User: The target is a fungal Cupin type-1 domain-containing protein.

Target sequence: MAIVEHFVLPPTTYVPNNKLPVIVYRDVLPEPHAEDSTTQFLEANKWQKKGFWPGTEVHHFHPNTHECYGVVVGTTTMLVGRGQLDGSSGGQTIALRAGDVIVIPAGVSHMNVTMTEDYRFVGVYPDGSPQWTSQRCDKLGIMTELKNEISCVPLPAADPVEGEGGTLIKLWSSSES

Starting minibinder: SREERIAELRELLAETTDPDSRRGLEQIIRLEETYPDDPDIPEFSRAFAFGLLDDLRAQRAARRAQ

Predicted structure:
């Protein structure tokens, strides 16, 4: 029985965030957890693999695409939705372990606060997405432009875990109205 | 090469004062040194460096043009 959690991240001073929620699927990846099986699982749902990476200690967000991580090994605590210049208010910490999947909407900042040395995830993006661009949560003067760009990112064709009609599609379709 | 990538990262680190950027550069250097044969590490540097390294390189170029 899959556990699905979601969190809406309101804008902060330095991070546009998104009205679409961050979504976490607990322990949904095929076992044994591996790069290839995780890739096949997520790509079957129309999300394209771009890498197999450790976490990043730099706050950032992508204004032009959504992204999804399938955690293959290790553990991490991620901070989503608050940048390095926002002080201590806003954002959400999320613990992830091997088998978990997280979907991060365009505009939602993220970084790994802690991670085990072996932490790795498969990074996937909706089929048809452009090459991501990155913002480092430090530019007030372009916030309106960033929010406009974020609002134009199309919904994915399918939930990366549950496919067409899955939880992501239900949640993100209702939020756009 | 790995040695050339690390040398550039250390040059950028020497010119970087922002704590968030310094942490990112130090992490990437540590990964390159810890996993010398892992092809995913150069890919990681490139994937996350689209914003970080490009911004730092642009800042360095702007300072040198003044």
């Amino acid at each position: 029985m899959a556990i699905v959690e979601h969190f809406v991240l309101p804008p902060t001073t330095y991070v546009p965030n998104n009205k679409l929620p961050v979504i976490v699927y607990r322990d949904v990846l095929p076992e044994p957890h591996a790069e290839d099986s995780t890739t096949q699982f997520l790509e079957a749902n129309k999300w394209q693999k771009k890498g197999f990476w450790p976490g990043t200690e730099v706050h950032h967000f992508h204004p032009n695409t959504h992204e999804c991580y399938g955690v293959v090994v290790g553990t991490t605590t991620m901070l989503v939705g608050r940048g390095q210049l926002d002080g201590s208010s806003g954002g959400q910490t999320i613990a992830l372990r091997a088998g978990d999947v997280i979907v991060i909407p365009a505009g939602v900042s993220h970084m790994n606060v802690t991670m085990t040395e072996d932490y790795r995830f498969v990074g996937v993006y909706p089929d048809g997405s452009p090459q991501w661009t990155s913002q480092r949560c430090d530019k007030l003067g372009i916030m309106t432009e960033l929010k406009n760009e974020i609002s134009c990112v199309p919904l994915p064709a399918a939930d990366p875990v549950e496919g067409e009609g899955g939880t992501l599609i239900k949640l993100w379709s209702s939020s756009e109205s | 090469s790995r040695e050339e990538r690390i040398a550039e990262l250390r040059e950028l680190l020497a010119e970087t004062t922002d704590p968030d950027s310094r942490r990112g550069l130090e992490q990437i250097i540590r990964l390159e040194e810890t996993y010398p044969d892992d092809p995913d590490i150069p890919e990681f540097s490139r994937a996350f460096a689209f914003g970080l390294l490009d911004d730092l390189r642009a800042q360095r170029a702007a300072r040198r043009a003044q």

Advisor: All structures and outcomes discussed here are computational predictions, not measurements.

User: How do R to S at position 23, F to A at position 50 and D to N at position 55 together affect the binder's recognition of the target?

Advisor: Predicted recognition suffers badly, so the starting design remains the parent. Its R23 hydrogen-bonds to the backbone of target E57, D55 forms a salt bridge with target R136, and F50 grazes target Q131. The mutant cannot be placed reliably, perhaps because those polar links are lost.

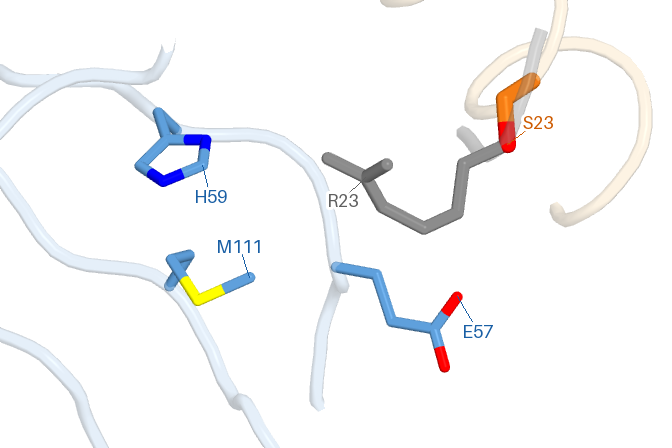
R to S at position 23 near target E57, H59 and M111, with the old side chain gray, the new one orange and target residues blue. Here and below, any dashes link polar atoms that lie close in one sampled model; the text counts only contacts that most of the models share.

User: Should D to A at position 20, F to H at position 44 and F to E at position 48 go into affinity maturation?

Advisor: No; together they are predicted to undermine binding severely. The parent's D20 hydrogen-bonds to target H59, while its F44 and F48 lie against target W53 and T56. No convincing complex emerges. Removing the carboxylate and making the aromatic patch more polar could both contribute.

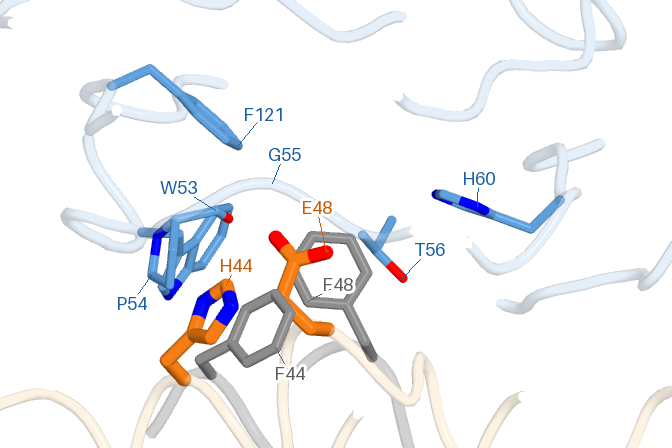
F to H at position 44 and F to E at position 48, with target W53, P54, G55 and T56.

User: If we introduce D to F at position 40, should the binder improve?

Advisor: No, expect a decline. Binder D40 rests on target F52, near the like-charged E35. Phenylalanine removes that charge and reaches target W53 as well as F52. This looks favorable, so the contacts do not explain the result.

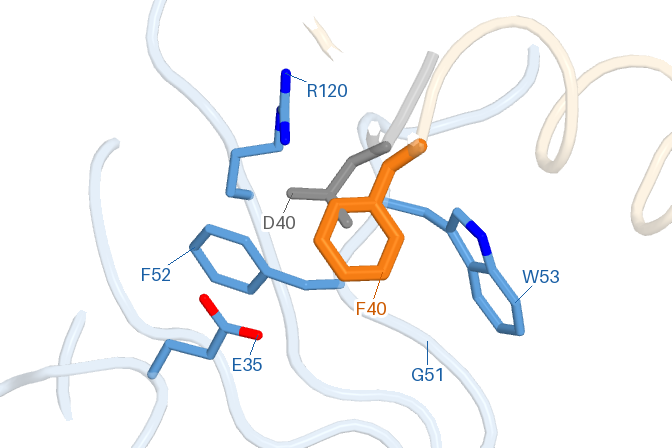
D to F at position 40, with target E35, F52 and W53.

User: Up, down or flat: binding after I to M at position 41, F to V at position 50 and D to E at position 55?

Advisor: Down, by prediction. Binder E55 keeps the salt bridge to target R136, but M41 loses isoleucine's contact with target P54, and V50 makes no lasting contact. Binder D20 also loses its bond to the target H59 backbone. No single mutation can be blamed.

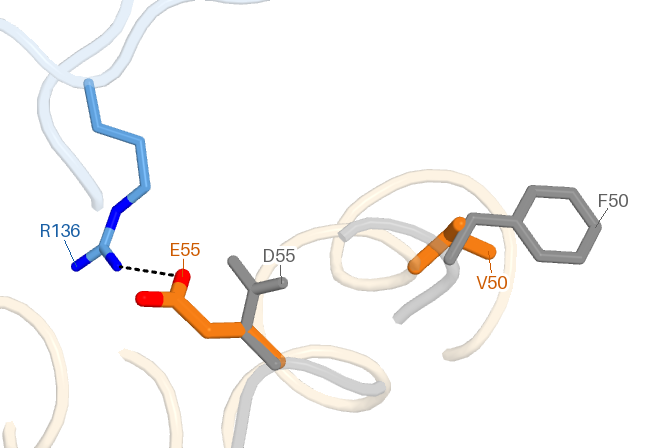
F to V at position 50 and D to E at position 55 near target R136, with the old binder overlaid on the new pose.

User: Could D to E at position 20, S to L at position 45 and A to P at position 49 weaken the interaction?

Advisor: Unlikely; they are predicted to strengthen it, and this mutant becomes the parent. Binder E20 keeps the hydrogen bonds to target H59, L45 has no stable target contact, and P49 skims target R136. The unchanged binder F50 now settles against target S134 and R136, with a backbone hydrogen bond to the latter, although binder S21 loses its bond to that arginine. Proline may shape the loop favorably, but the mutations' effects are not separated here.

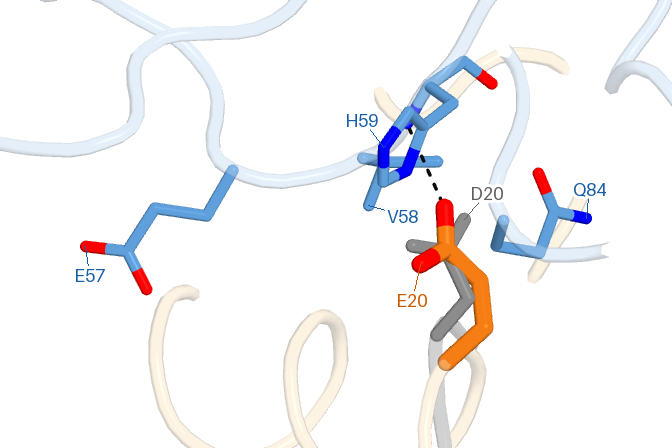
D to E at position 20, with target V58, H59 and Q84.

User: True or false: L to F at position 31 strengthens binding.

Advisor: False; computed binding gets weaker. Both side chains sit against target P54 from the binder's second helix. The contacts give no clear reason, though a rigid ring may fit less comfortably.

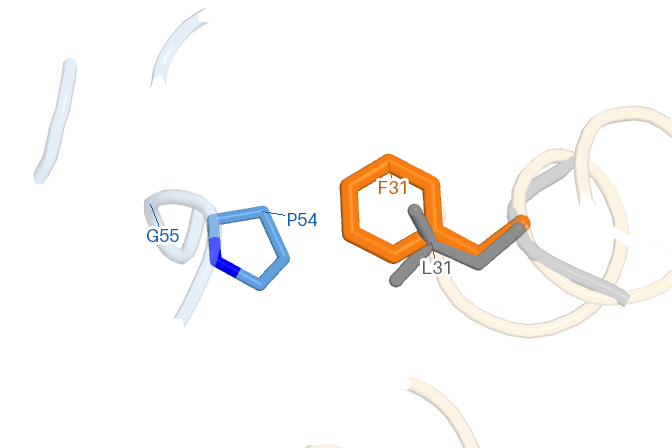
L to F at position 31, with target P54 and G55.

User: What happens to recognition with Q to G at position 27, D to N at position 38 and F to W at position 50?

Advisor: It is predicted to suffer greatly, with no dependable binding arrangement. The parent's Q27 hydrogen-bonds to the backbone of target G55 and E57, its D38 pairs with target R120, and its F50 nestles among target T56, V58, H60, S134 and R136. Glycine removes a side chain, asparagine removes a charge and tryptophan adds bulk; any could matter.

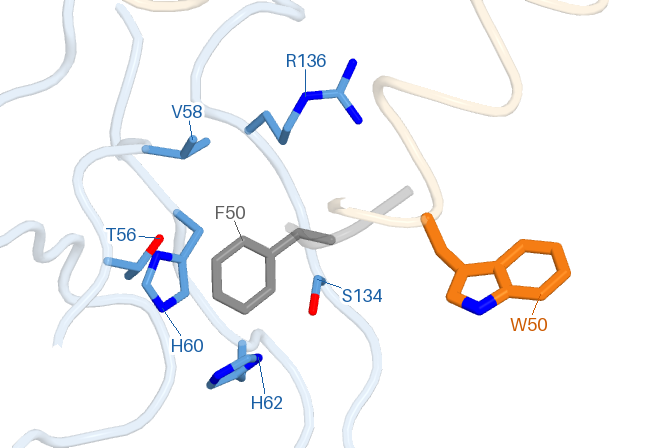
F to W at position 50, overlaid on the parent's pose, with target T56, H60, S134 and R136.

User: Should we carry forward R to N at position 23, Q to V at position 27 and G to E at position 51?

Advisor: No; modelled binding deteriorates sharply, and the binder's placement becomes uncertain. Binder R23 and Q27 hold the target backbone around E57. Asparagine may be too short for that, and valine's side chain cannot hydrogen-bond. Replacing binder G51, which brushes target R136, might also strain the loop.

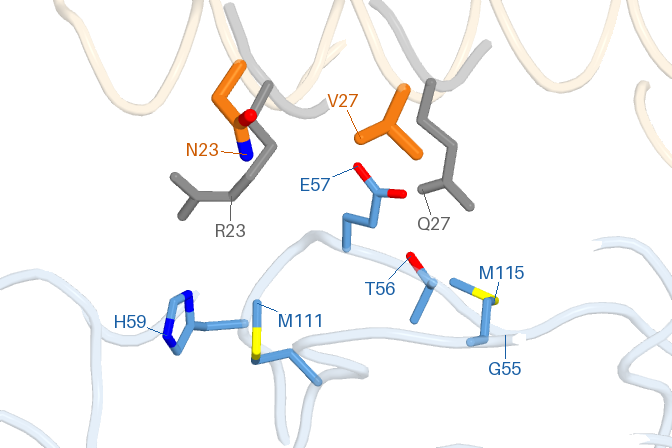
Q to V at position 27 and R to N at position 23, overlaid on the parent's pose, with target G55, T56 and E57.

User: Should we expect an improvement from F to D at position 44?

Advisor: No, expect a steep decline. Binder F44 covers target W53, P54 and T56, whereas aspartate hardly reaches W53. The binder shifts, losing contacts with target P54, E117 and R120. A small charged group seems a poor match for this largely nonpolar surface.

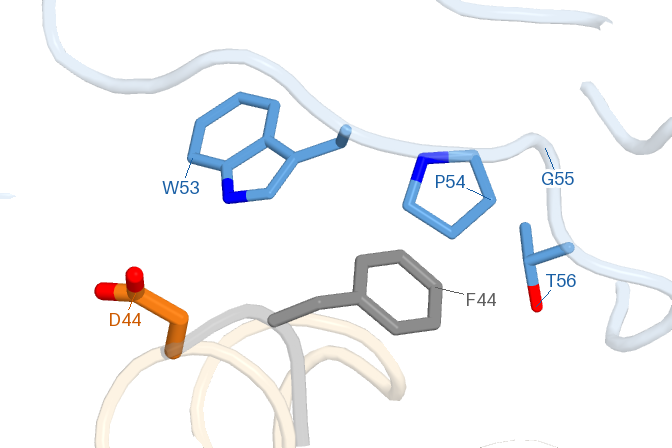
F to D at position 44, with target W53, P54 and T56.

User: Is binding up, down or flat after E to D at position 43?

Advisor: Flat in the prediction, so the parent stays. Binder E43 only grazes target W53, while the shorter aspartate hydrogen-bonds to it. An added hydrogen bond need not bring a net gain, possibly because it replaces bonds to water.

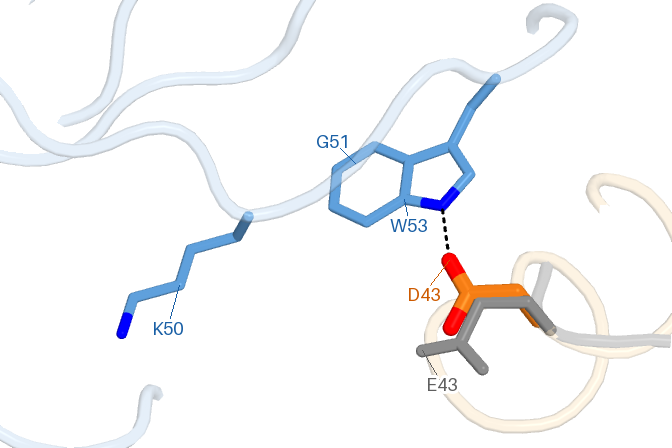
E to D at position 43, with target K50, G51 and W53.

User: Could F to Q at position 50 weaken the interaction?

Advisor: Yes, it is predicted to weaken it greatly, leaving no trustworthy complex. The parent's ring lies between target T56, V58, H60, S134 and R136. Glutamine could in principle keep the backbone hydrogen bond, so the likely loss is the ring's hydrophobic packing.

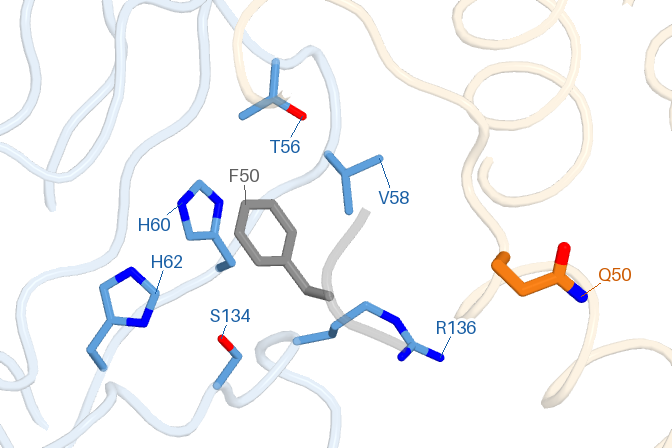
F to Q at position 50, overlaid on the parent's pose, with target T56, V58, H60, S134 and R136.

User: True or false: Y to H at position 35 strengthens binding.

Advisor: False; predicted binding is essentially unchanged, and the parent is kept. Binder Y35 hydrogen-bonds from a loop to the backbone of target E117. Histidine merely brushes target E117 and R120, suggesting that bond is dispensable.

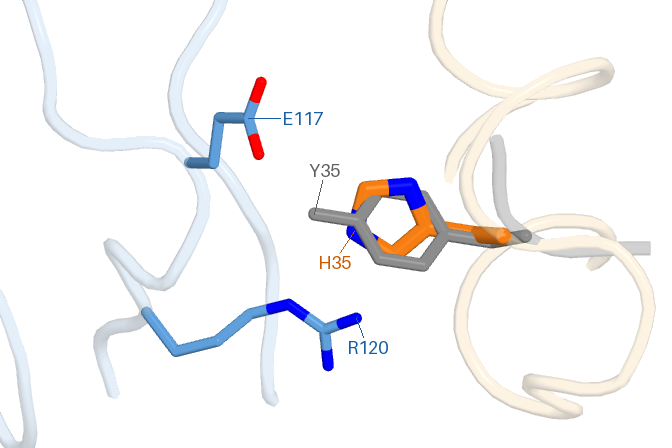
Y to H at position 35, with target E117 and R120.

User: Can you help me understand how A to N at position 47 affects recognition?

Advisor: Predicted recognition improves, making this the new parent. Both residues rest on target W132 from the binder's third helix. Elsewhere, binder E43 gains a hydrogen bond to target W53, and binder Q27 loses contact with target T56. The larger side chain may fit the tryptophan better, though the contacts do not settle the cause.

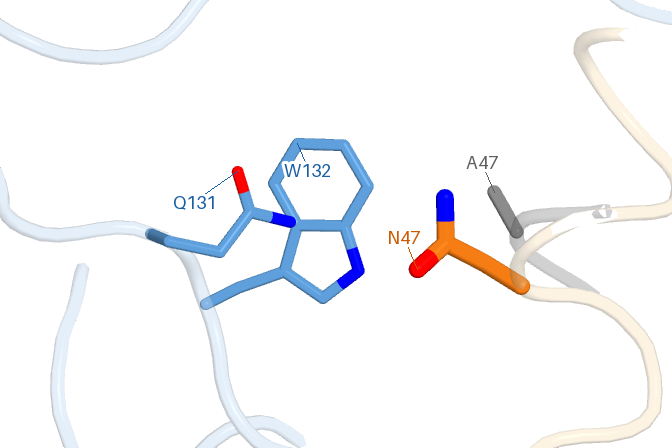
A to N at position 47, with target Q131 and W132.

User: Does E to N at position 20 belong in affinity maturation?

Advisor: No; it is expected to undermine binding severely. Like glutamate, asparagine touches target V58, H59 and Q84 and bonds to the H59 backbone, but it loses the bond to that histidine's side chain. Binder F50 also stops packing against target R136. Reach, charge or both may matter.

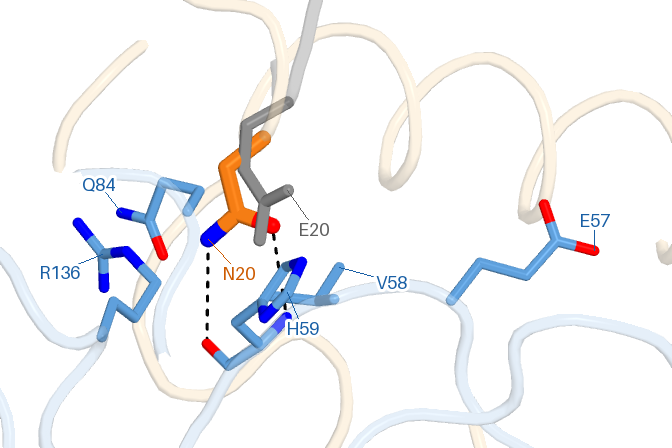
E to N at position 20, with target V58, H59 and Q84.

User: Would E to D at position 20 improve the binder?

Advisor: No, expect a large decline. Aspartate keeps the charge but loses the hydrogen bonds to target H59, touching only target Q84. It does reach that histidine in the starting design, so the apparent need for glutamate's length may depend on the surrounding binder.

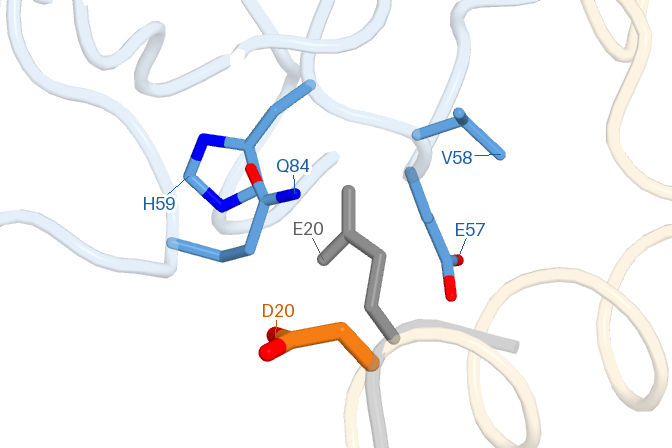
E to D at position 20, with target V58, H59 and Q84.

User: Binding after I to F at position 41: up, down or flat?

Advisor: Down, as modelled. Binder I41 leans on target P54, whereas phenylalanine finds no consistent contact, and binder E43 loses its bond to target W53. Methionine also loses the proline contact, suggesting that isoleucine's compact, branched shape suits this spot.

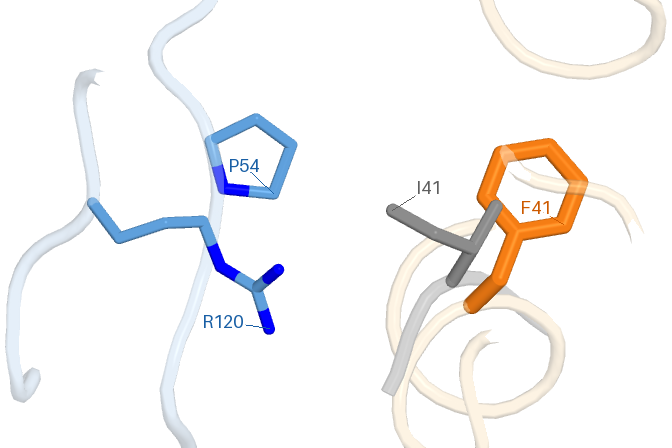
I to F at position 41, with target P54 and R120.

User: Might F to V at position 44 weaken the interaction?

Advisor: Yes, a large loss is predicted. Valine keeps contact with target W53 but misses P54 and T56, and binder I41 also leaves that proline. As aspartate and valine both fare badly, the ring's size and shape appear to matter beyond hydrophobicity alone.

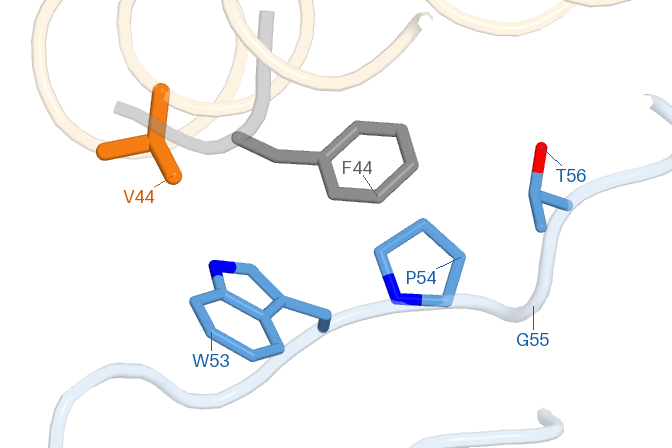
F to V at position 44, with target W53, P54 and T56.

User: Which design is best overall, and what does this target want?

Advisor: The best carries D to E at position 20, S to L at position 45, A to N at position 47 and A to P at position 49. It is predicted to bind far better than the start, with a confidently modelled interface.

Final sequence: SREERIAELRELLAETTDPESRRGLEQIIRLEETYPDDPDIPEFLRNFPFGLLDDLRAQRAARRAQ

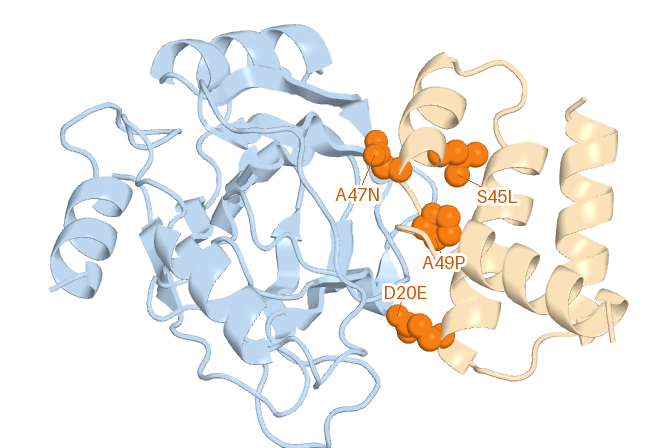
The final complex, with the target pale blue, the binder pale orange and side chains differing from the start as orange spheres.

The predictions favor phenylalanine at binder position 44, across target W53, P54 and T56, and at position 50, among target T56, H60, S134 and R136. They also favor glutamate at position 20 to reach target H59, asparagine at position 47 against target W132, and the aliphatic binder residues L31 and I41 beside target P54.

Binder R23 and Q27, which bond to the target backbone, F48, which rests on target T56 and V58, and D38 and D55, which pair with target R120 and R136, also look worth keeping, though they are changed only in combinations. The predictions argue against shortening position 20, shrinking position 44, making position 50 polar, or putting phenylalanine at positions 31, 40 or 41.